Nanobody substitutions against the E9imm peptide

Target, the E9imm peptide: MNKGSEELDEKKLLKLILEIQELQDFGEDFEHKLILFENSVPYPNAKELFFADYGAEYIVKRAINHKNIKLGELNKEELVTLVQKLMDTEGEEWEQAIWLDMVESSVIDPKIGDYIFWGDDELTAREIIDKALAYKPLKL

Starting nanobody (VHH), numbered sequentially rather than by an antibody scheme: EVQLVESGGGVVQPGGSLRLSCVASRITLSGHKIAWYRQTPGNQRDWLATILGEYLKYYADSVKGRFTVSRDNAKNTVYLQMNSLRPEDTALYYCRDITGGYWGQGTLVTVSS

Predicted complex (target, then binder):
């Protein structure tokens, strides 16, 4: 993407993804268009979304709304809120994916998803976050 | 009256594949958080996989890359595709509708030569 380039809007990105899917279906070259998509969205390595066999609207929604959260950027209360939303199955599926990405990027404990999706009704969102934040990786 | 019924279990050789089904009656699974678990005698129940909607899926490390969870809302059914099976995968497998609060009764998978 060149300096000063304008970001494609959601409608144009949806059209682009649909065009790429059509080219793929006919066995035609789509590499240039896929690179354009990757360069137009905040989602890192966005071609992974395209090849994950998702619907076009879901791909675009995840790709344009992705939050590149760095470790330490979200405070504990923000993390608890996100985990609670995931446990309560709030929002659209693409929103849930965004919130899960944010939570996973905010902790080093690789088991945070296990705690959320385990289905253990005895753990609250706060207890899950407390557990994840207490994680100490073995030697580097 | 609500029932979750698992099927598709059986005996398979190491490296083989099985597909488990979880069919619901008297409750609609669409939009529900559904998970798969397994249990061996004398051990704690192990979580394996959860599906939240059509696309968002999460897996325990022990099965990631080998197992795939999916759903067919028209058939009110959730599946667990199990590939590259190992003897340690031998267990009673059951599904749970986490949202609805219901458990299936389980289907036995045996992986042995």
């Amino acid at each position: 993407m060149n300096k000063g380039s304008e970001e494609l809007d959601e409608k144009k990105l949806l059209k682009l993804i649909l065009e790429i899917q059509e080219l793929q279906d006919f066995g035609e070259d789509f590499e240039h268009k896929l690179i354009l998509f990757e360069n137009s969205v905040p989602y890192p390595n966005a071609k992974e979304l395209f090849f994950a066999d998702y619907g076009a609207e879901y791909i675009v929604k995840r790709a344009i709304n992705h939050k590149n959260i760095k470790l330490g950027e979200l405070n504990k209360e923000e993390l608890v809120t996100l985990v609670q939303k995931l446990m309560d199955t709030e929002g659209e599926e693409w929103e849930q994916a965004i919130w899960l990405d944010m939570v996973e990027s905010s902790v080093i404990d690789p088991k945070i998803g296990d705690y959320i999706f385990w289905g253990d009704d005895e753990l609250t969102a706060r207890e899950i976050i407390d557990k994840a934040l207490a994680y100490k990786p073995l030697k580097l | 009256e609500v029932q979750l019924v698992e099927s598709g279990g059986g005996v398979v050789q190491p490296g083989g594949s099985l597909r488990l089904s979880c069919v619901a009656s008297r409750i609609t699974l669409s939009g529900h958080k559904i998970a798969w678990y397994r249990q061996t005698p004398g051990n704690q129940r192990d979580w394996l996989a959860t599906i939240l909607g059509e696309y968002l899926k999460y897996y325990a490390d022990s099965v990631k890359g080998r197992f795939t969870v999916s759903r067919d809302n028209a058939k009110n059914t959730v599946y667990l595709q199990m590939n590259s099976l190992r003897p340690e995968d031998t267990a009673l497998y059951y599904c749970r509708d986490i949202t609805g609060g219901y458990w299936g009764q389980g289907t036995l998978v045996t992986v042995s030569s």

All structures and binding effects here are computed predictions, not measurements.

The first mutant, L52->V in CDR2, performs about as well in silico as the starting design, which remains the baseline. Both leucine and valine rest against target F117, so a shorter hydrophobic side chain seems sufficient for this contact.

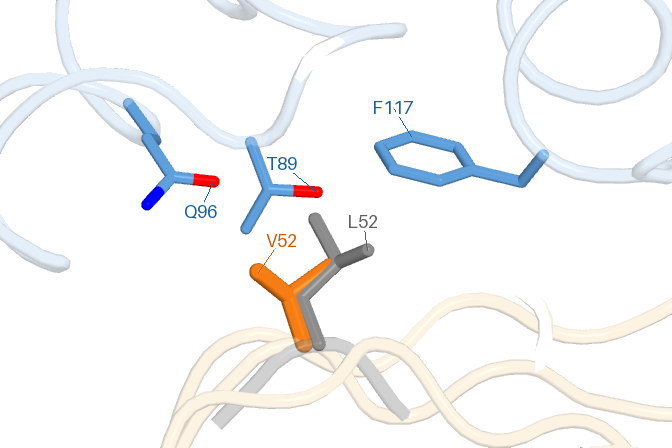
L52->V is shown near target T89, Q96 and F117, with the old side chain in gray, the new one in orange and target residues in blue. Each close-up shows one of several predicted models, with close polar atoms joined by dashes; the discussion ignores those that don't recur across predictions.

R96->I, in CDR3, underperforms the baseline in silico and is dropped. The arginine forms a salt bridge with target D121 and a hydrogen bond to the backbone of target G119. An isoleucine side chain can make neither, which probably explains the loss, although the mutant cannot be placed on the target reliably enough to read its contacts.

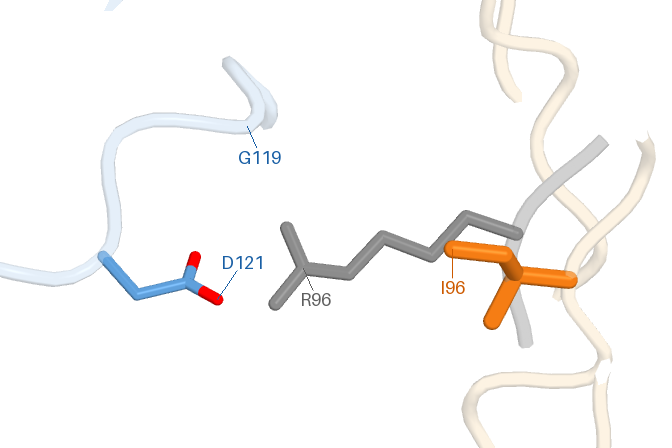
R96->I is shown with target G119 and D121.

With L56->F in CDR2, the nanobody outperforms the baseline in silico. The leucine lies against target E93, Q96 and A97, and its backbone forms a hydrogen bond with E93. Phenylalanine keeps all of this and also reaches target L100 and F117, suggesting that the larger ring covers a hydrophobic patch that leucine leaves open. Nearby, binder L52 shifts from target F117 to T89 and Q96, binder Y55 settles against target G55, and binder K33 loses its hydrogen bond to the backbone of target M87. This mutant becomes the baseline.

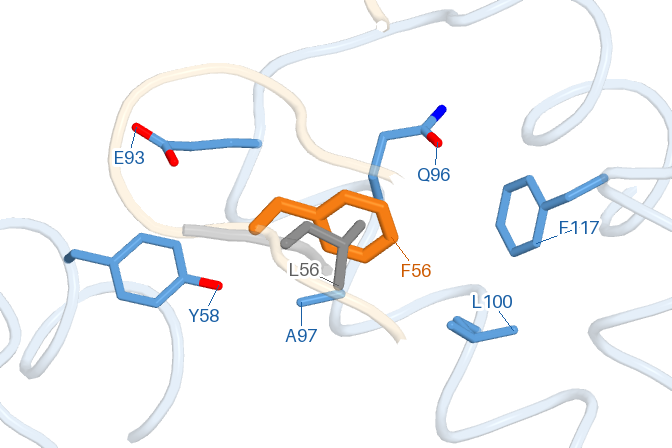
L56->F is shown among target E93, Q96, A97, L100 and F117.

F56->Y underperforms the new baseline by a wide margin in silico, so phenylalanine stays. The substitution adds only a hydroxyl to the ring, yet the mutant has no dependable modelled binding arrangement. One possibility is that the surface around target A97, L100 and F117 offers neither room nor a hydrogen-bond partner for a polar tip.

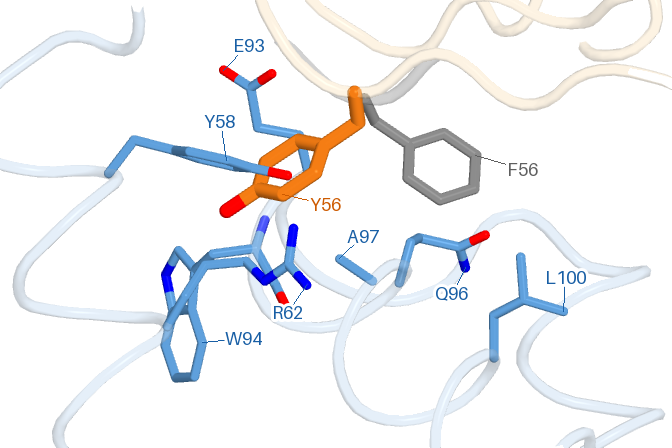
F56->Y is overlaid on the baseline's pose, near target Y58, R62, E93, W94, Q96, A97 and L100.

The binder substitution Y58->P, in CDR2, strongly outperforms the baseline in silico. The tyrosine touches target L100, E104, G113 and F117 and forms a hydrogen bond with E104, whereas proline touches only F117. That smaller footprint does not explain the gain, but other residues adjust. Binder F56 extends to target L86, binder L52 returns from target T89 and Q96 to F117, and binder Y37 gains a hydrogen bond to the backbone of target W118, while binder K33 loses one to the backbone of target L86. A compact, rigid proline may let its neighbors seat better on the hydrophobic patch. The baseline now carries L56->F/Y58->P.

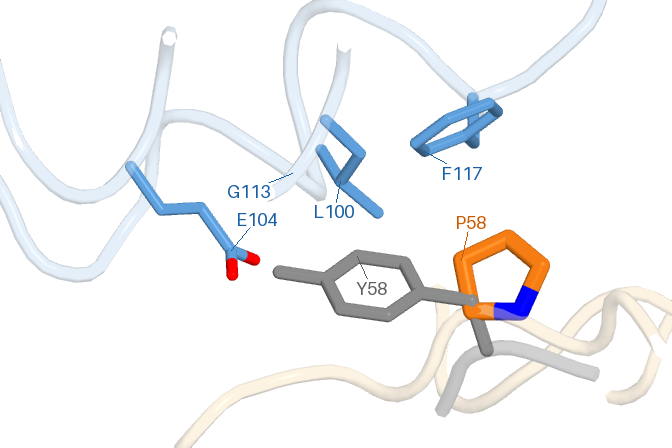
Binder Y58->P is shown with target L100, E104, G113 and F117.

Reversing a CDR2 charge with E54->R gives a mutant that underperforms heavily in silico and is not kept. Either residue bonds to target E93 through its own backbone, so the direct contact does not account for the result. The cost may lie in shifts elsewhere: binder W47 loses contact with target W118, binder L52 leaves target F117, and binder Y37 moves its hydrogen bond from the backbone of target W118 to that of F117. New hydrogen bonds from binder K33 to target Q96 and the L86 backbone apparently do not compensate.

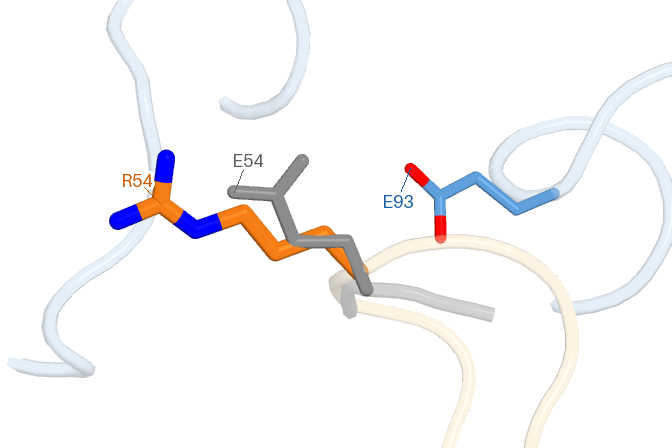
E54->R is shown beside target E93.

Y55->F, also in CDR2, roughly matches the baseline in silico, and tyrosine is retained. Removing the hydroxyl costs a hydrogen bond to the backbone of target G55. The ring still lies against target Y54 and Y58 and now also touches G55 and E93, while the residue's backbone bond to E93 persists. The ring therefore seems to matter more than its hydroxyl.

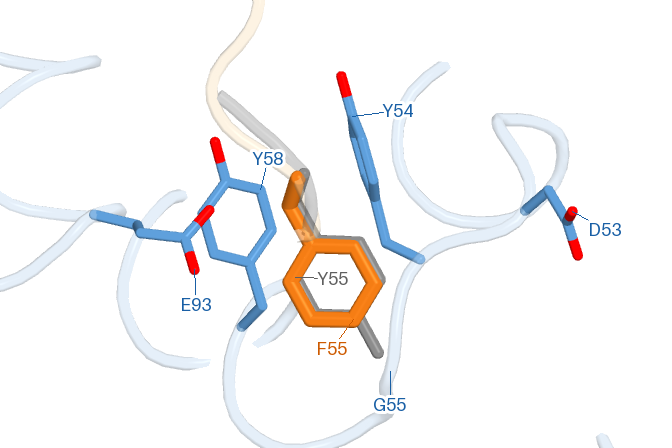
Y55->F is shown with target D53, Y54, G55, Y58 and E93.

The reversion F56->L greatly underperforms the baseline in silico. Leucine holds on to target E93, Q96 and A97 but falls short of L86, L100 and F117. In addition, binder K33 loses its hydrogen bond to target T89, and binder R96 switches from the backbone of target W118 to that of G119. The result supports the idea that the ring's reach across the hydrophobic patch matters, including with binder P58 present. F56 is kept.

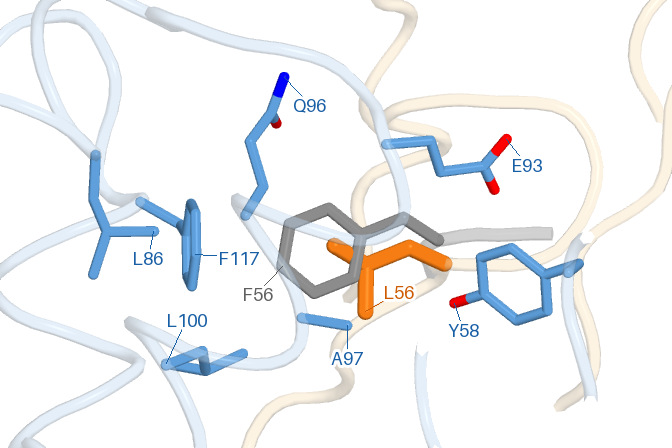
F56->L is shown among target L86, E93, Q96, A97, L100 and F117.

In silico, the CDR2 mutant G53->K underperforms by a large margin, leaving the baseline unchanged. Glycine only grazes target E93, whereas lysine presses against it without forming a salt bridge, and binder K33 stops packing against target T89. These small changes do not readily explain so large a loss. The loop may need the flexibility or small size of glycine.

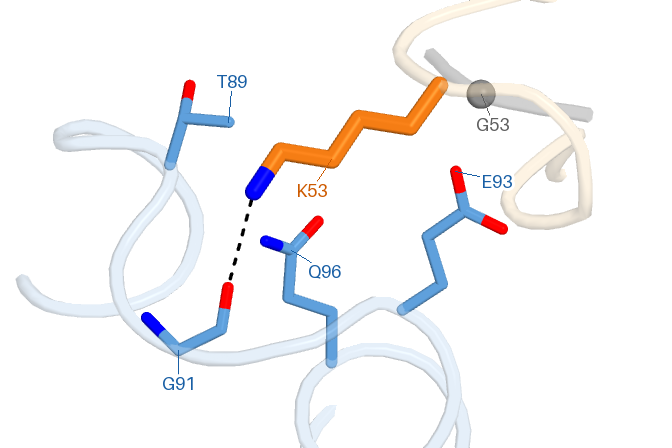
G53->K is shown near target T89, G91, E93 and Q96.

Y55->D sharply underperforms the baseline in silico and is discarded. Aspartate preserves the contacts with target Y54 and Y58 and the hydrogen bonds to target G55 and E93, but it puts a negative charge close to the acidic E93. Binder K33 also loses its packing against target T89. Charge repulsion, added to the loss of a broad aromatic surface, is the likely cause.

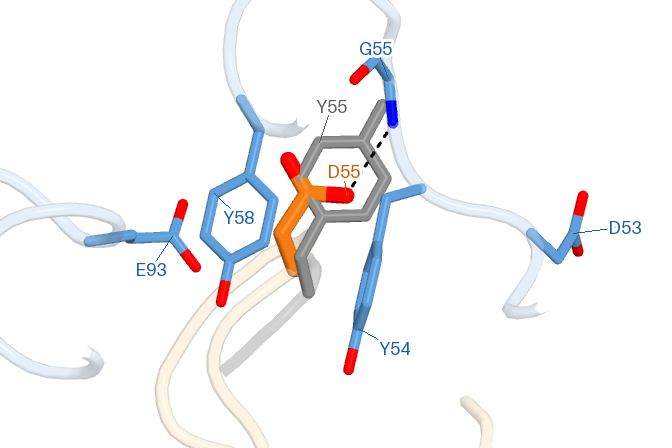
Y55->D is shown with target D53, Y54, G55, Y58 and E93.

At the same position, Y55->I underperforms in silico, so the baseline stands. Isoleucine touches target Y54, Y58 and E93 and keeps the backbone bond to E93, but it lacks the hydrogen bond to target G55. Phenylalanine lacks that bond too at no evident cost, which suggests that a branched aliphatic group fits the two target tyrosines less well than a flat ring. Binder D46 also comes near target D114, a pairing of like charges that may contribute.

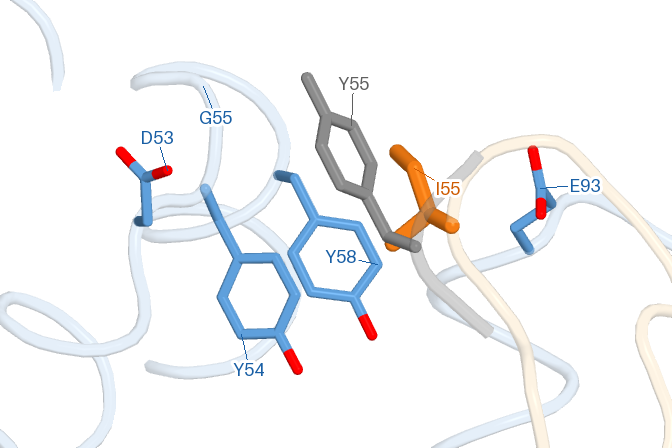
Y55->I is shown beside target D53, Y54, G55, Y58 and E93.

The CDR3 mutant R96->L underperforms severely in silico and is set aside. In the current baseline, the arginine forms a salt bridge with target D120 and a hydrogen bond to the backbone of target W118. Leucine makes no lasting contact with the target, as might be expected of a nonpolar group facing an acidic loop. Elsewhere, binder K33 loses its hydrogen bond to target T89, and binder E54 ends up near the like charge of target E93.

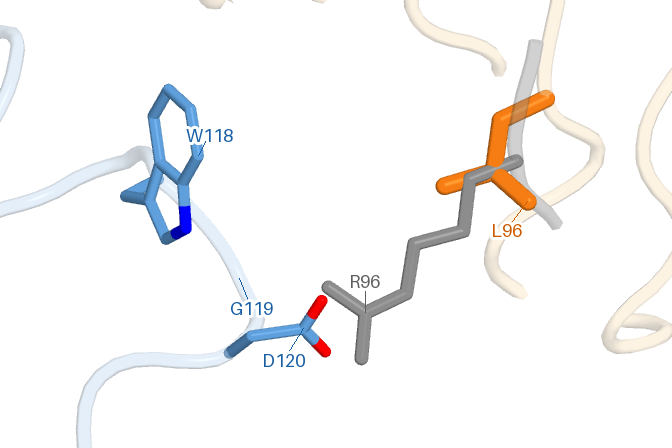
R96->L is shown with target W118, G119 and D120.

Y55->N underperforms the baseline in silico and is not carried forward. Asparagine touches target Y54, Y58 and E93, adding a side-chain hydrogen bond to E93 and a bond from its backbone to target Y58. However, the bond to target G55 disappears, as do the backbone bond from binder F56 to target E93 and the packing of binder K33 against target T89. New polar contacts appear to be a poor exchange for the aromatic ring.

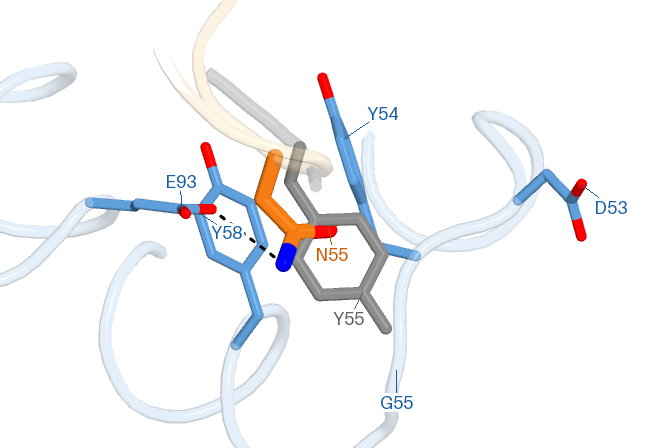
Y55->N is shown among target D53, Y54, G55, Y58 and E93.

With L52->T in CDR2, the nanobody underperforms in silico, and leucine stays. Threonine rests against target T89 instead of F117, while binder K33 loses its own packing against T89. Valine has nearly the same shape and is tolerated, albeit in the starting design, so the polar hydroxyl is a likelier cause than the shorter side chain.

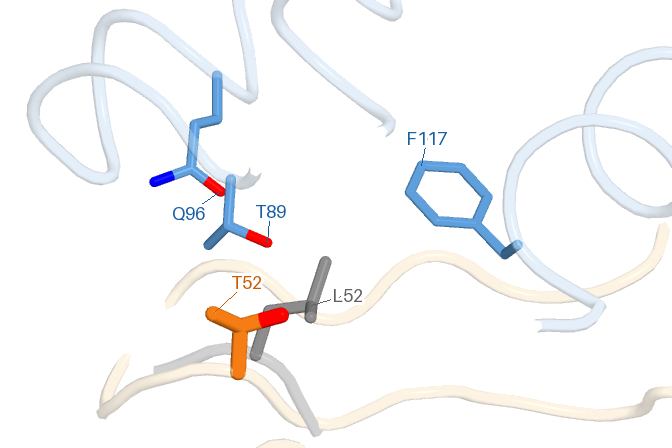
L52->T is shown near target T89, Q96 and F117.

R96->H underperforms the baseline in silico, and arginine is retained. Histidine finds no stable partner on the target, giving up both the salt bridge to target D120 and the hydrogen bond to the W118 backbone. It is shorter than arginine and mostly uncharged at neutral pH. Together with the isoleucine and leucine mutants, this suggests that the position needs reach and positive charge.

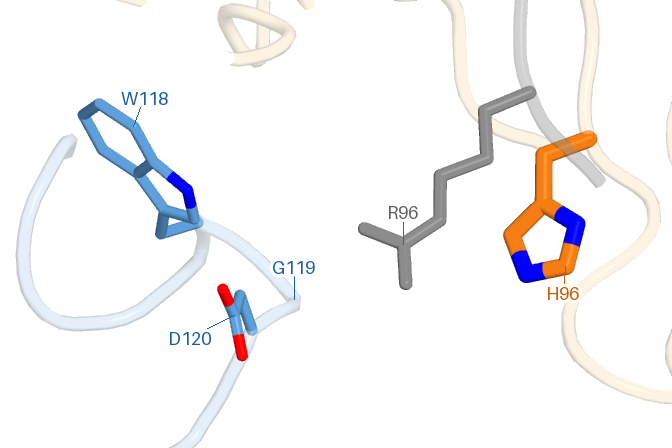
R96->H is shown with target W118, G119 and D120.

The best design overall is L56->F/Y58->P, which far outperforms the starting nanobody in silico and has a confidently predicted interface: EVQLVESGGGVVQPGGSLRLSCVASRITLSGHKIAWYRQTPGNQRDWLATILGEYFKPYADSVKGRFTVSRDNAKNTVYLQMNSLRPEDTALYYCRDITGGYWGQGTLVTVSS

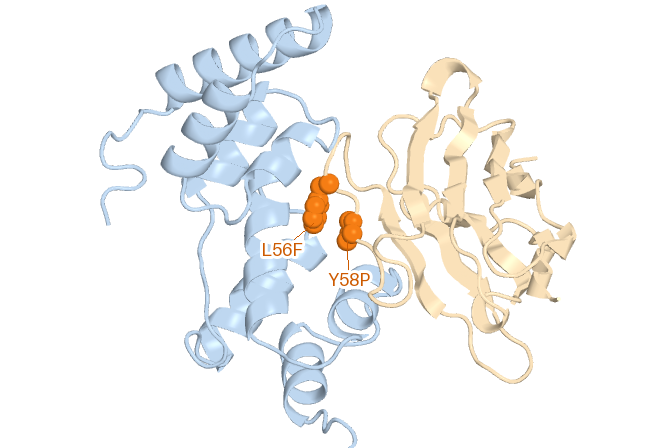
The whole final complex is shown with the target in pale blue, the binder in pale orange and the side chains changed by L56->F/Y58->P as orange spheres.

Against this target, the predictions favor a binder whose CDR2 covers the hydrophobic patch around target L86, L100 and F117. Binder position 56 does best with phenylalanine, since leucine reaches less of the patch and tyrosine is poorly tolerated. Proline is strongly preferred to tyrosine at binder position 58, and position 52 suits a nonpolar side chain such as leucine or valine. Binder position 55 favors an aromatic ring, tyrosine or phenylalanine, against target Y54 and Y58, while the backbone of binder residues 54 to 56 holds target E93. In CDR3, binder R96 supplies a long, positively charged side chain for the acidic loop at target D120. Binder framework residues Y37, R45 and W47 gather around target W118, and binder K33 meets target T89, though no mutant tests these positions directly. The predictions disfavor lysine in place of binder G53, arginine in place of E54, threonine at 52, uncharged replacements for R96, and nonaromatic residues at 55, especially an acidic one beside target E93.